Researcher: An exposed tyrosine on a strand marks this site on the DUF1566 domain-containing protein, and a 71-residue minibinder is modelled against it.

Target sequence: MQQVQIPPLAEGEVYVCSVGDRRGELTHLILLPGDNERASQPDQQKWAEEIKGGDLPTLAEHALMREHCPEEFKDAVYWSKRNDGDGFAWSTDFGSGIQYCDDEDDNFRARRVRRFKG

Starting binder: LRFLAQLTPENMPSPEDAKKVLAFAELLGTRKGLTPEEATAIFEEASQDVGEPAVKLFQAVLDHAKDKIAQ

Backbone model:
Amino acid sequence: MQQVQIPPLAEGEVYVCSVGDRRGELTHLILLPGDNERASQPDQQKWAEEIKGGDLPTLAEHALMREHCPEEFKDAVYWSKRNDGDGFAWSTDFGSGIQYCDDEDDNFRARRVRRFKG
Amino acid sequence: LRFLAQLTPENMPSPEDAKKVLAFAELLGTRKGLTPEEATAIFEEASQDVGEPAVKLFQAVLDHAKDKIAQ
Repeated sequence: MQQVQIPPLAEGEVYVCSVGDRRGELTHLILLPGDNERASQPDQQKWAEEIKGGDLPTLAEHALMREHCPEEFKDAVYWSKRNDGDGFAWSTDFGSGIQYCDDEDDNFRARRVRRFKG
Repeated sequence: LRFLAQLTPENMPSPEDAKKVLAFAELLGTRKGLTPEEATAIFEEASQDVGEPAVKLFQAVLDHAKDKIAQ
């Protein structure tokens, strides 16, 4: 039985899950503290990066967090990291699980994550 | 208004109903200056005679559009 080693977590961090790639390398997903007030996707990306290693979640990571730690999110729309560079970005409604492509200037909430390999 | 929804056999709309939902979402995404009342009126007309799975998708899309309008 192989054991996954969860790293020490700082205060307020939540371990979400570990995902293996096609080569068997694990990436650990950690939810960081804070649930930011509604703002544009670019502003939320900047906010997420204020913590060292901080980032917005991908759409896939939103789905994983909705599955594994739904209590950590409000019934609201949250910005993801995905910005298509054409004035649109992607969000997840945590109430329905539906993911939308919205004008990047629309104001939605955000939470941030960090990732590490091991 | 493009979107991704995860569907199961239990919540899958018919192909005909799915087309109606997609047309509704596109209409809401292209109309400028909609009020919440106008969006609701479009929803009520577009969602006639559809099954319950489609009604839920219509409602989710409407709620999302109204949230954006209120900003």

How do they meet?

Modeller: Every structure and outcome here is computed, not measured. Binder Arg2 and Leu4 make backbone hydrogen bonds with target Cys101 and Gln99, while binder Leu1 and Phe3 rest against that tyrosine, Tyr100. On the binder's third helix, His64 lies against target Val77, Tyr100 and Phe108 and hydrogen-bonds to Asp102. Binder Asp67 and Lys68 add salt bridges. Each trial edits the best binder so far, the parent sequence, and is compared with it.

Researcher: What does Leu1Ile + Arg2Leu + Ala5Phe + Ala60Gly do?

Modeller: It is far inferior by the score. No reliable pose emerges, so the contacts with target Tyr100 and Cys101 cannot be followed. Glycine may loosen the third helix, but no edit is isolated.

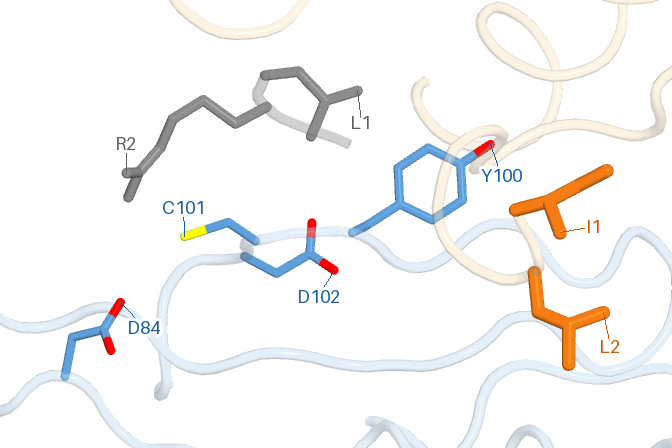
Arg2Leu and Leu1Ile overlaid on the parent pose near target Tyr100 and Cys101, with old side chains gray, new ones orange and target residues blue. Dashes in these pictures mark polar contacts in a single prediction; only those that persist from model to model count as bonds in the text.

Researcher: And Leu4Ala + Asp67Ile?

Modeller: The score is about level, so the parent sequence stays. Binder position 4 leaves target Trp90 but keeps its backbone bond, and position 67 loses its salt bridge to target Arg38. New packing of binder Ala5 against target Ile98 may compensate.

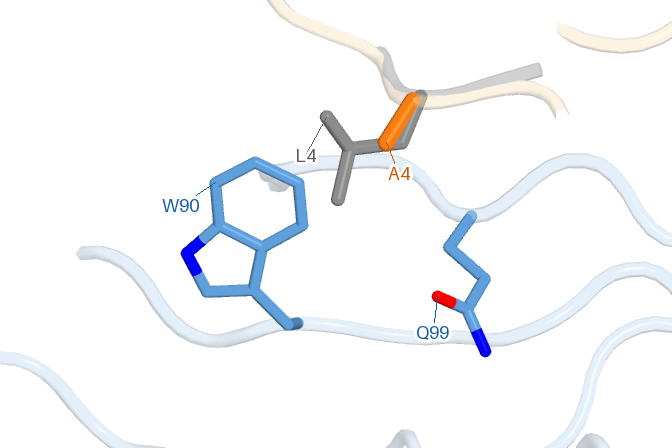
Leu4Ala beside target Trp90 and Gln99.

Researcher: What about Arg2Trp + Leu4Gln + Leu57Ile + Asp67Gln?

Modeller: Far inferior by the score, with no dependable placement. Both residues that paired with the target strand change, and the charge facing target Arg38 disappears, leaving the cause unresolved.

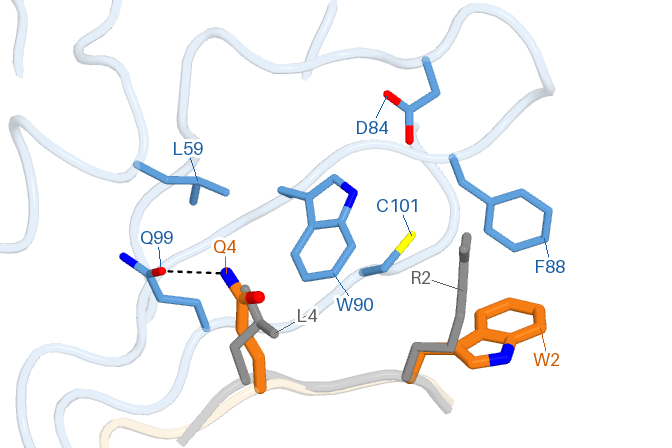
Leu4Gln and Arg2Trp near target Phe88, Trp90, Gln99 and Cys101.

Researcher: How does Val61Trp + Gln71Tyr fare?

Modeller: By the score it is inferior. Binder Trp61 reaches target Tyr100, but binder Tyr71 lacks glutamine's hydrogen bond to the target Asn107 backbone. The pose shifts, perhaps to accommodate the larger rings, and binder Phe3 leaves target Ile98.

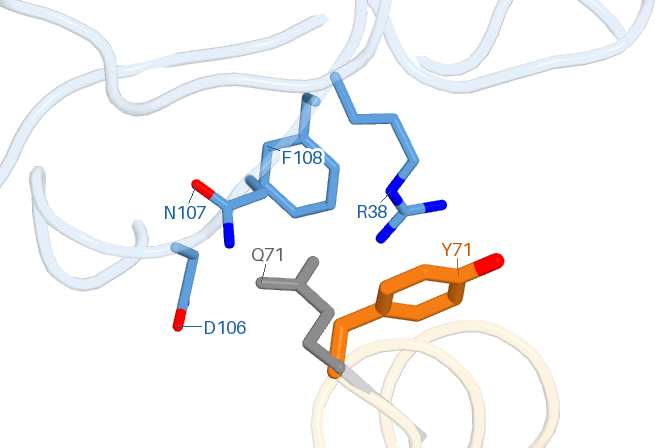
Gln71Tyr beside target Arg38, Asp106 and Asn107.

Researcher: And Leu1Trp + Leu4Gly + Lys68Arg + Gln71Met?

Modeller: This variant is inferior by the score. Binder Lys68 bridges target Asp102 and Asp106; in the shifted pose, arginine keeps only Asp106 and approaches target Arg38, which may repel it. Binder Met71 also loses the hydrogen bond to target Asn107.

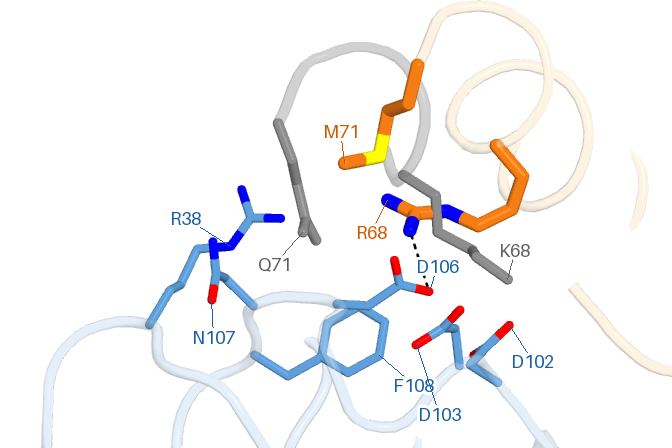
Lys68Arg and Gln71Met near target Arg38, Asp102 and Asp106.

Researcher: What comes of Ala60Val + Gln71Asn?

Modeller: A design far inferior by the score, its pose uncertain. In the parent, binder Ala60's backbone hydrogen-bonds to target Tyr100. Branched valine may crowd that approach, or the shorter asparagine may miss target Asn107.

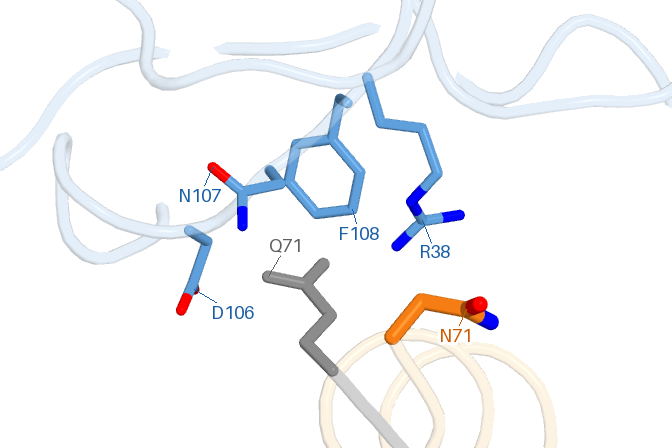
Gln71Asn near target Arg38 and Asn107.

Researcher: And Leu57Ile + Ala60Leu + Lys68Glu + Gln71Glu?

Modeller: It is far inferior by the score and cannot be placed reliably. Glutamate at binder position 68 would face target Asp102 and Asp106, plausibly turning attraction into repulsion, though the other edits may contribute.

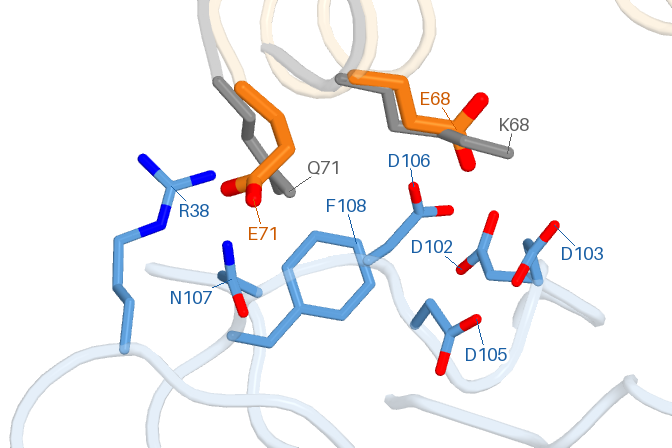
Lys68Glu and Gln71Glu overlaid on the parent pose near target Asp102, Asp106 and Asn107.

Researcher: What about Phe3Met + Leu4Met + Ala5Trp + His64Phe?

Modeller: By the score, far inferior, with no trustworthy pose. Phenylalanine cannot reproduce histidine's hydrogen bond to target Asp102, but three changes along the target strand obscure the cause.

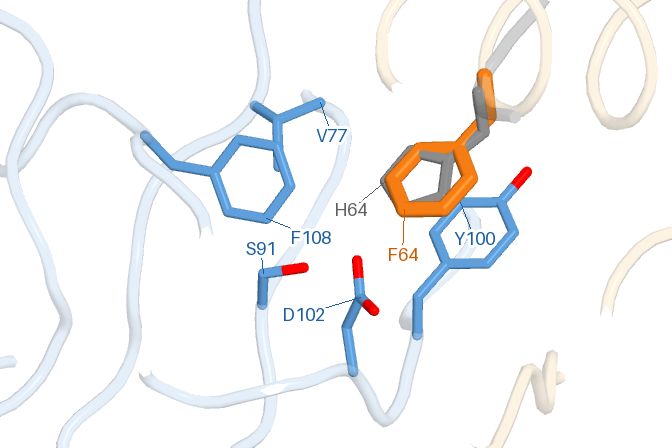
His64Phe among target Val77, Tyr100, Asp102 and Phe108.

Researcher: How does Phe3Met + His64Arg + Lys68Ile + Gln71Glu do?

Modeller: It comes out far inferior by the score, and its placement is unresolved. Isoleucine cannot form lysine's salt bridges, and arginine may fit poorly where the compact histidine ring sits.

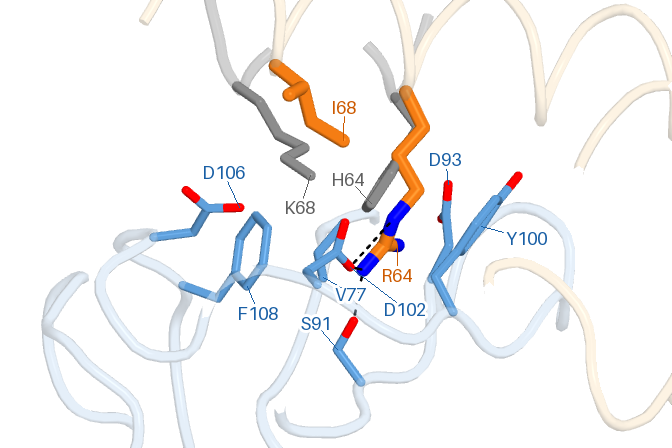
His64Arg and Lys68Ile near target Tyr100, Asp102 and Asp106.

Researcher: And Asn11Leu + Leu57Ser?

Modeller: This is superior by the score and becomes the parent sequence. Binder loop position 11, previously without a steady partner, now lies against target Gly97 and Ile98, while position 57 still only grazes Ile98. The added hydrophobic contact may help, but the pose also shifts: binder Leu4 now pairs with target Cys101, and binder Arg2 reaches target Phe88 and Asp103.

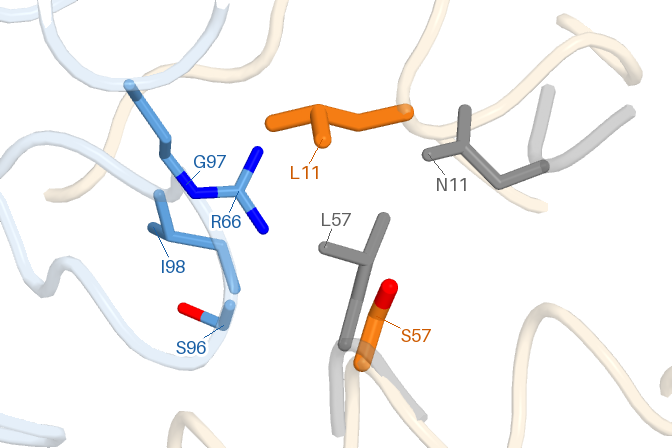
Asn11Leu and Leu57Ser near target Gly97 and Ile98, with the earlier binder overlaid on the variant's pose.

Researcher: What does Arg2Tyr + Leu4Phe + Gln6Leu + His64Asn give?

Modeller: A result far inferior by the score, without a credible pose. The edits remove the side chains that bridge to target Asp103 and hydrogen-bond to Gln99, plus the histidine ring. Any could matter.

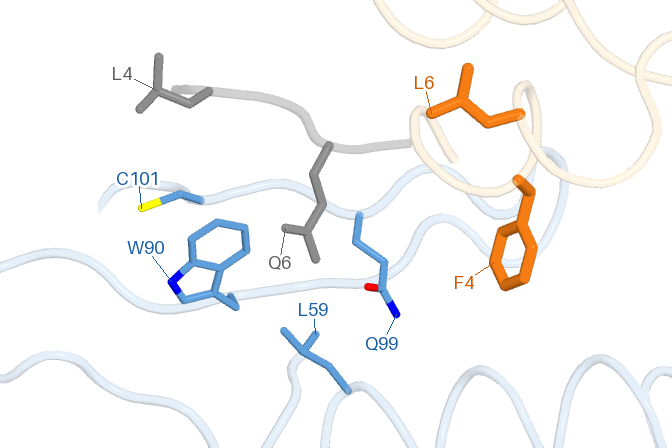
Leu4Phe and Gln6Leu overlaid on the parent pose near target Trp90, Gln99 and Cys101.

Researcher: And Arg2Ser + Phe3Trp + Gln6Asn + His64Leu?

Modeller: That is far inferior by the score, with no settled position on the target. Leucine cannot hydrogen-bond to target Asp102, and asparagine may be too short to preserve binder Gln6's contacts with target Trp90 and Gln99.

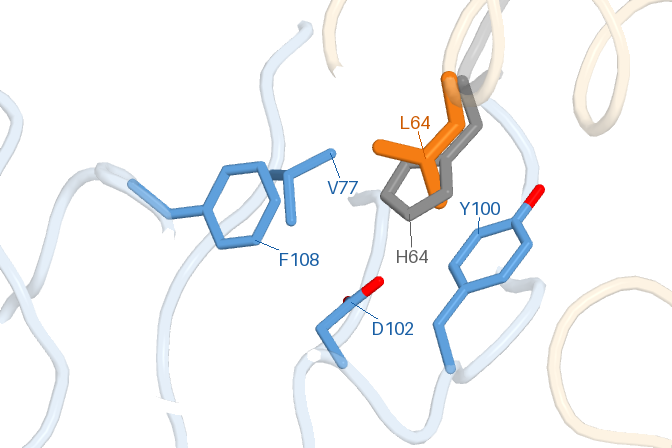
His64Leu overlaid on the parent pose among target Val77, Tyr100, Asp102 and Phe108.

Researcher: What about Leu4Lys + Ala5Ile + Ser57Leu + Val61Ile?

Modeller: Far superior by the score, so all four edits enter the parent sequence. Binder Ile5 covers target Ile98 as well as Tyr100, and binder Leu57 and Ile61 close against Ile98, which their predecessors only brushed. Binder Lys4 keeps the backbone bond to target Cys101. Burying Ile98 from both strand and helix plausibly explains the gain, though no single edit can be credited.

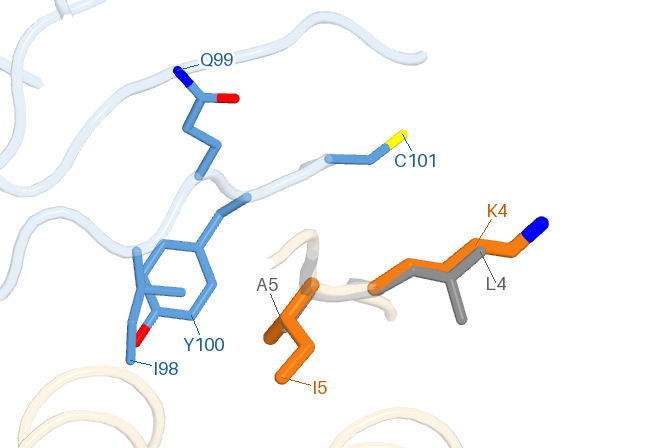
Ala5Ile and Leu4Lys along target Ile98, Gln99, Tyr100 and Cys101.

Researcher: How does Phe3His + Leu57Tyr fare?

Modeller: It is far inferior by the score. Binder position 3 trades target Tyr100 for Phe88. Binder Tyr57 still meets target Ile98, but binder Leu7 and Ile61 lose it, suggesting that these more polar rings disturb the hydrophobic cluster.

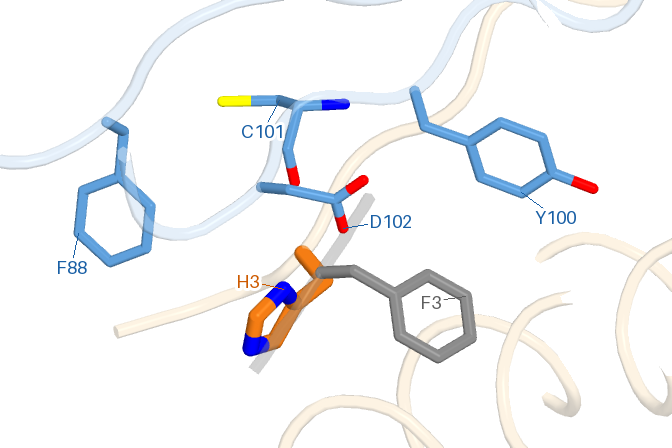
Phe3His near target Phe88 and Tyr100.

Researcher: And Arg2Asn + Gln6Lys + His64Phe + Asp67Thr?

Modeller: By the score it is far inferior. Binder Phe64 keeps histidine's neighbours but not its hydrogen bond to target Asp102. Binder Lys6 loses the side-chain bond to target Gln99 and nears the target's like-charged Arg82, while binder Thr67 gives up the salt bridge. Packing alone seems unable to replace these polar contacts.

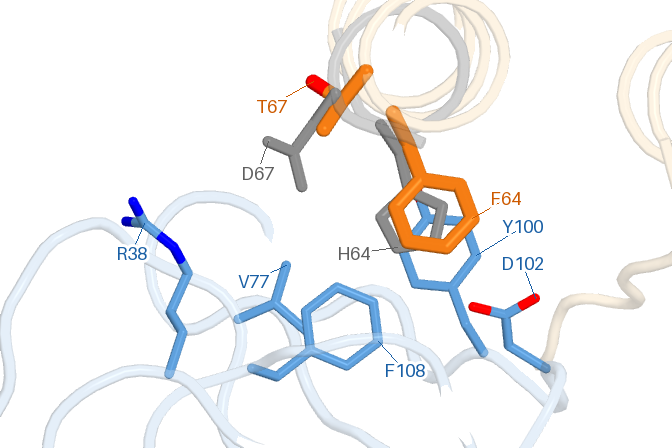
His64Phe and Asp67Thr near target Arg38, Tyr100 and Asp102.

Researcher: What does Lys4Arg + Leu57Ala do?

Modeller: It is roughly equal by the score and is not carried forward. Binder Arg4 keeps the backbone bond to target Cys101 and adds packing there, while binder Ala57 scarcely reaches target Ile98. Either the changes offset each other or neither matters much.

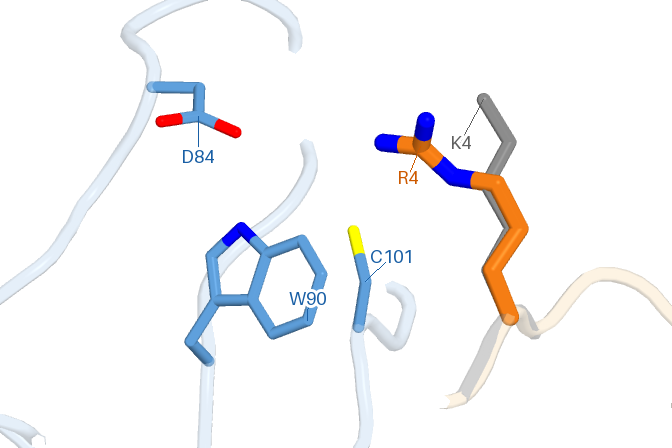
Lys4Arg near target Asp84, Trp90 and Cys101.

Researcher: And Lys4Leu + Ala60Gln?

Modeller: This pair is far inferior by the score. Binder Leu4 meets target Trp90 and switches its backbone bond from Cys101 to Gln99. Binder Gln60 presses on target Ser96 and Ile98, which alanine only skims, and binder Leu7 and Leu11 lose contacts. The bulkier glutamine may displace that loop, or the altered strand pairing may.

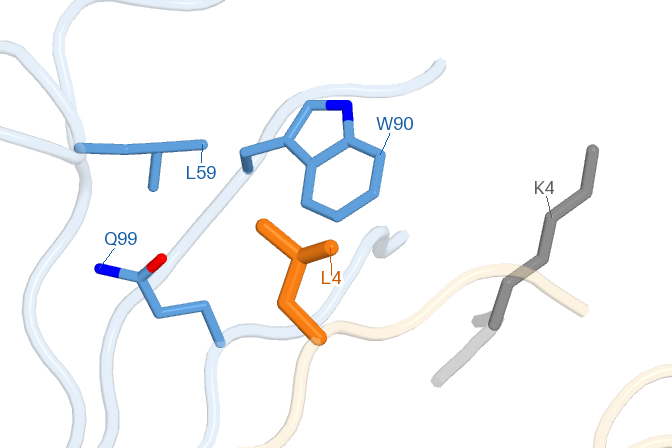
Lys4Leu near target Trp90 and Gln99, with the earlier binder overlaid on the variant's pose.

Researcher: What about His64Leu + Lys68Tyr?

Modeller: Far inferior by the score, and no reliable complex is predicted. The histidine and lysine that bond to target Asp102 go together, which probably weakens the helix's anchoring.

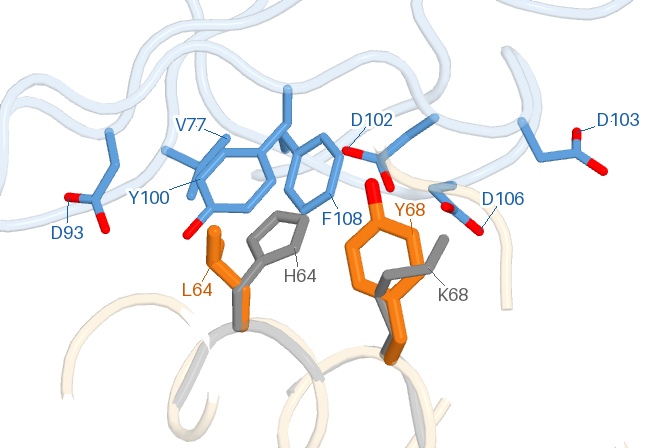
His64Leu and Lys68Tyr overlaid on the parent pose near target Tyr100, Asp102 and Asp106.

Researcher: And Phe3Asn + Lys68Glu?

Modeller: It is far inferior by the score, with a pose too uncertain to read. Asparagine removes the ring lying against target Tyr100, and glutamate would face two target aspartates. Both are plausible causes.

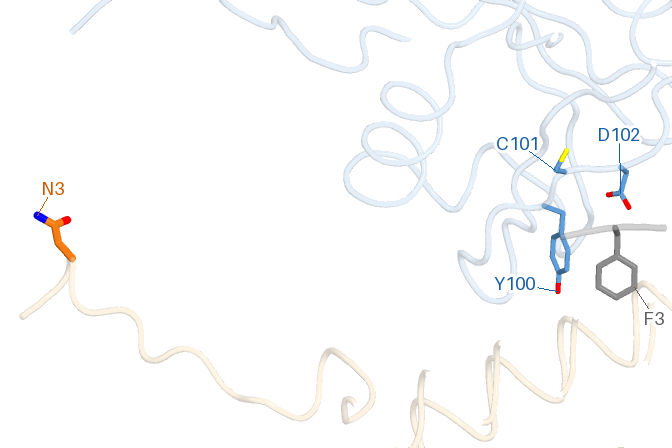
Phe3Asn overlaid on the parent pose near target Tyr100, Cys101 and Asp102.

Researcher: Which design is best overall?

Modeller: The one carrying Leu4Lys + Ala5Ile + Asn11Leu + Val61Ile, with position 57 back at leucine. By the score it is far superior to the start, and its interface is confidently predicted.

Final binder: LRFKIQLTPELMPSPEDAKKVLAFAELLGTRKGLTPEEATAIFEEASQDVGEPAVKLFQAILDHAKDKIAQ

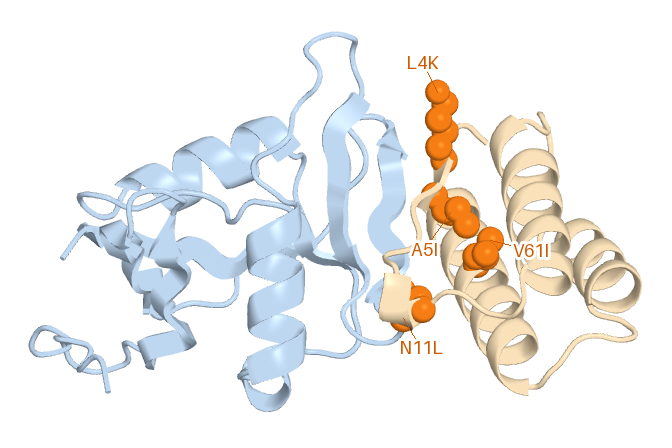
The whole final complex, target pale blue and binder pale orange, with side chains that differ from the start as orange spheres.

Researcher: What does this target want from a binder?

Modeller: The predictions favor a short strand pairing through binder positions 4 and 6 with target Cys101 and Gln99. Lysine or arginine appears acceptable at 4, and glutamine at 6 adds a side-chain hydrogen bond. Around that strand they favor hydrophobic cover for target Gly97, Ile98 and Tyr100, supplied by binder Phe3, Ile5, Leu7, Leu11 and Ile61, with Leu57 seemingly less critical.

On the binder's helix, they favor histidine at 64, which combines ring packing with a hydrogen bond to target Asp102, and lysine at 68, facing target Asp102 and Asp106. Binder Gln71 adds a hydrogen bond at the edge, while Asp67's salt bridge looks more dispensable. They disfavor an acid at binder position 68, a polar residue at 3, and replacing His64 or the small Ala60, though each of these lessons is inferred from edits made in combination.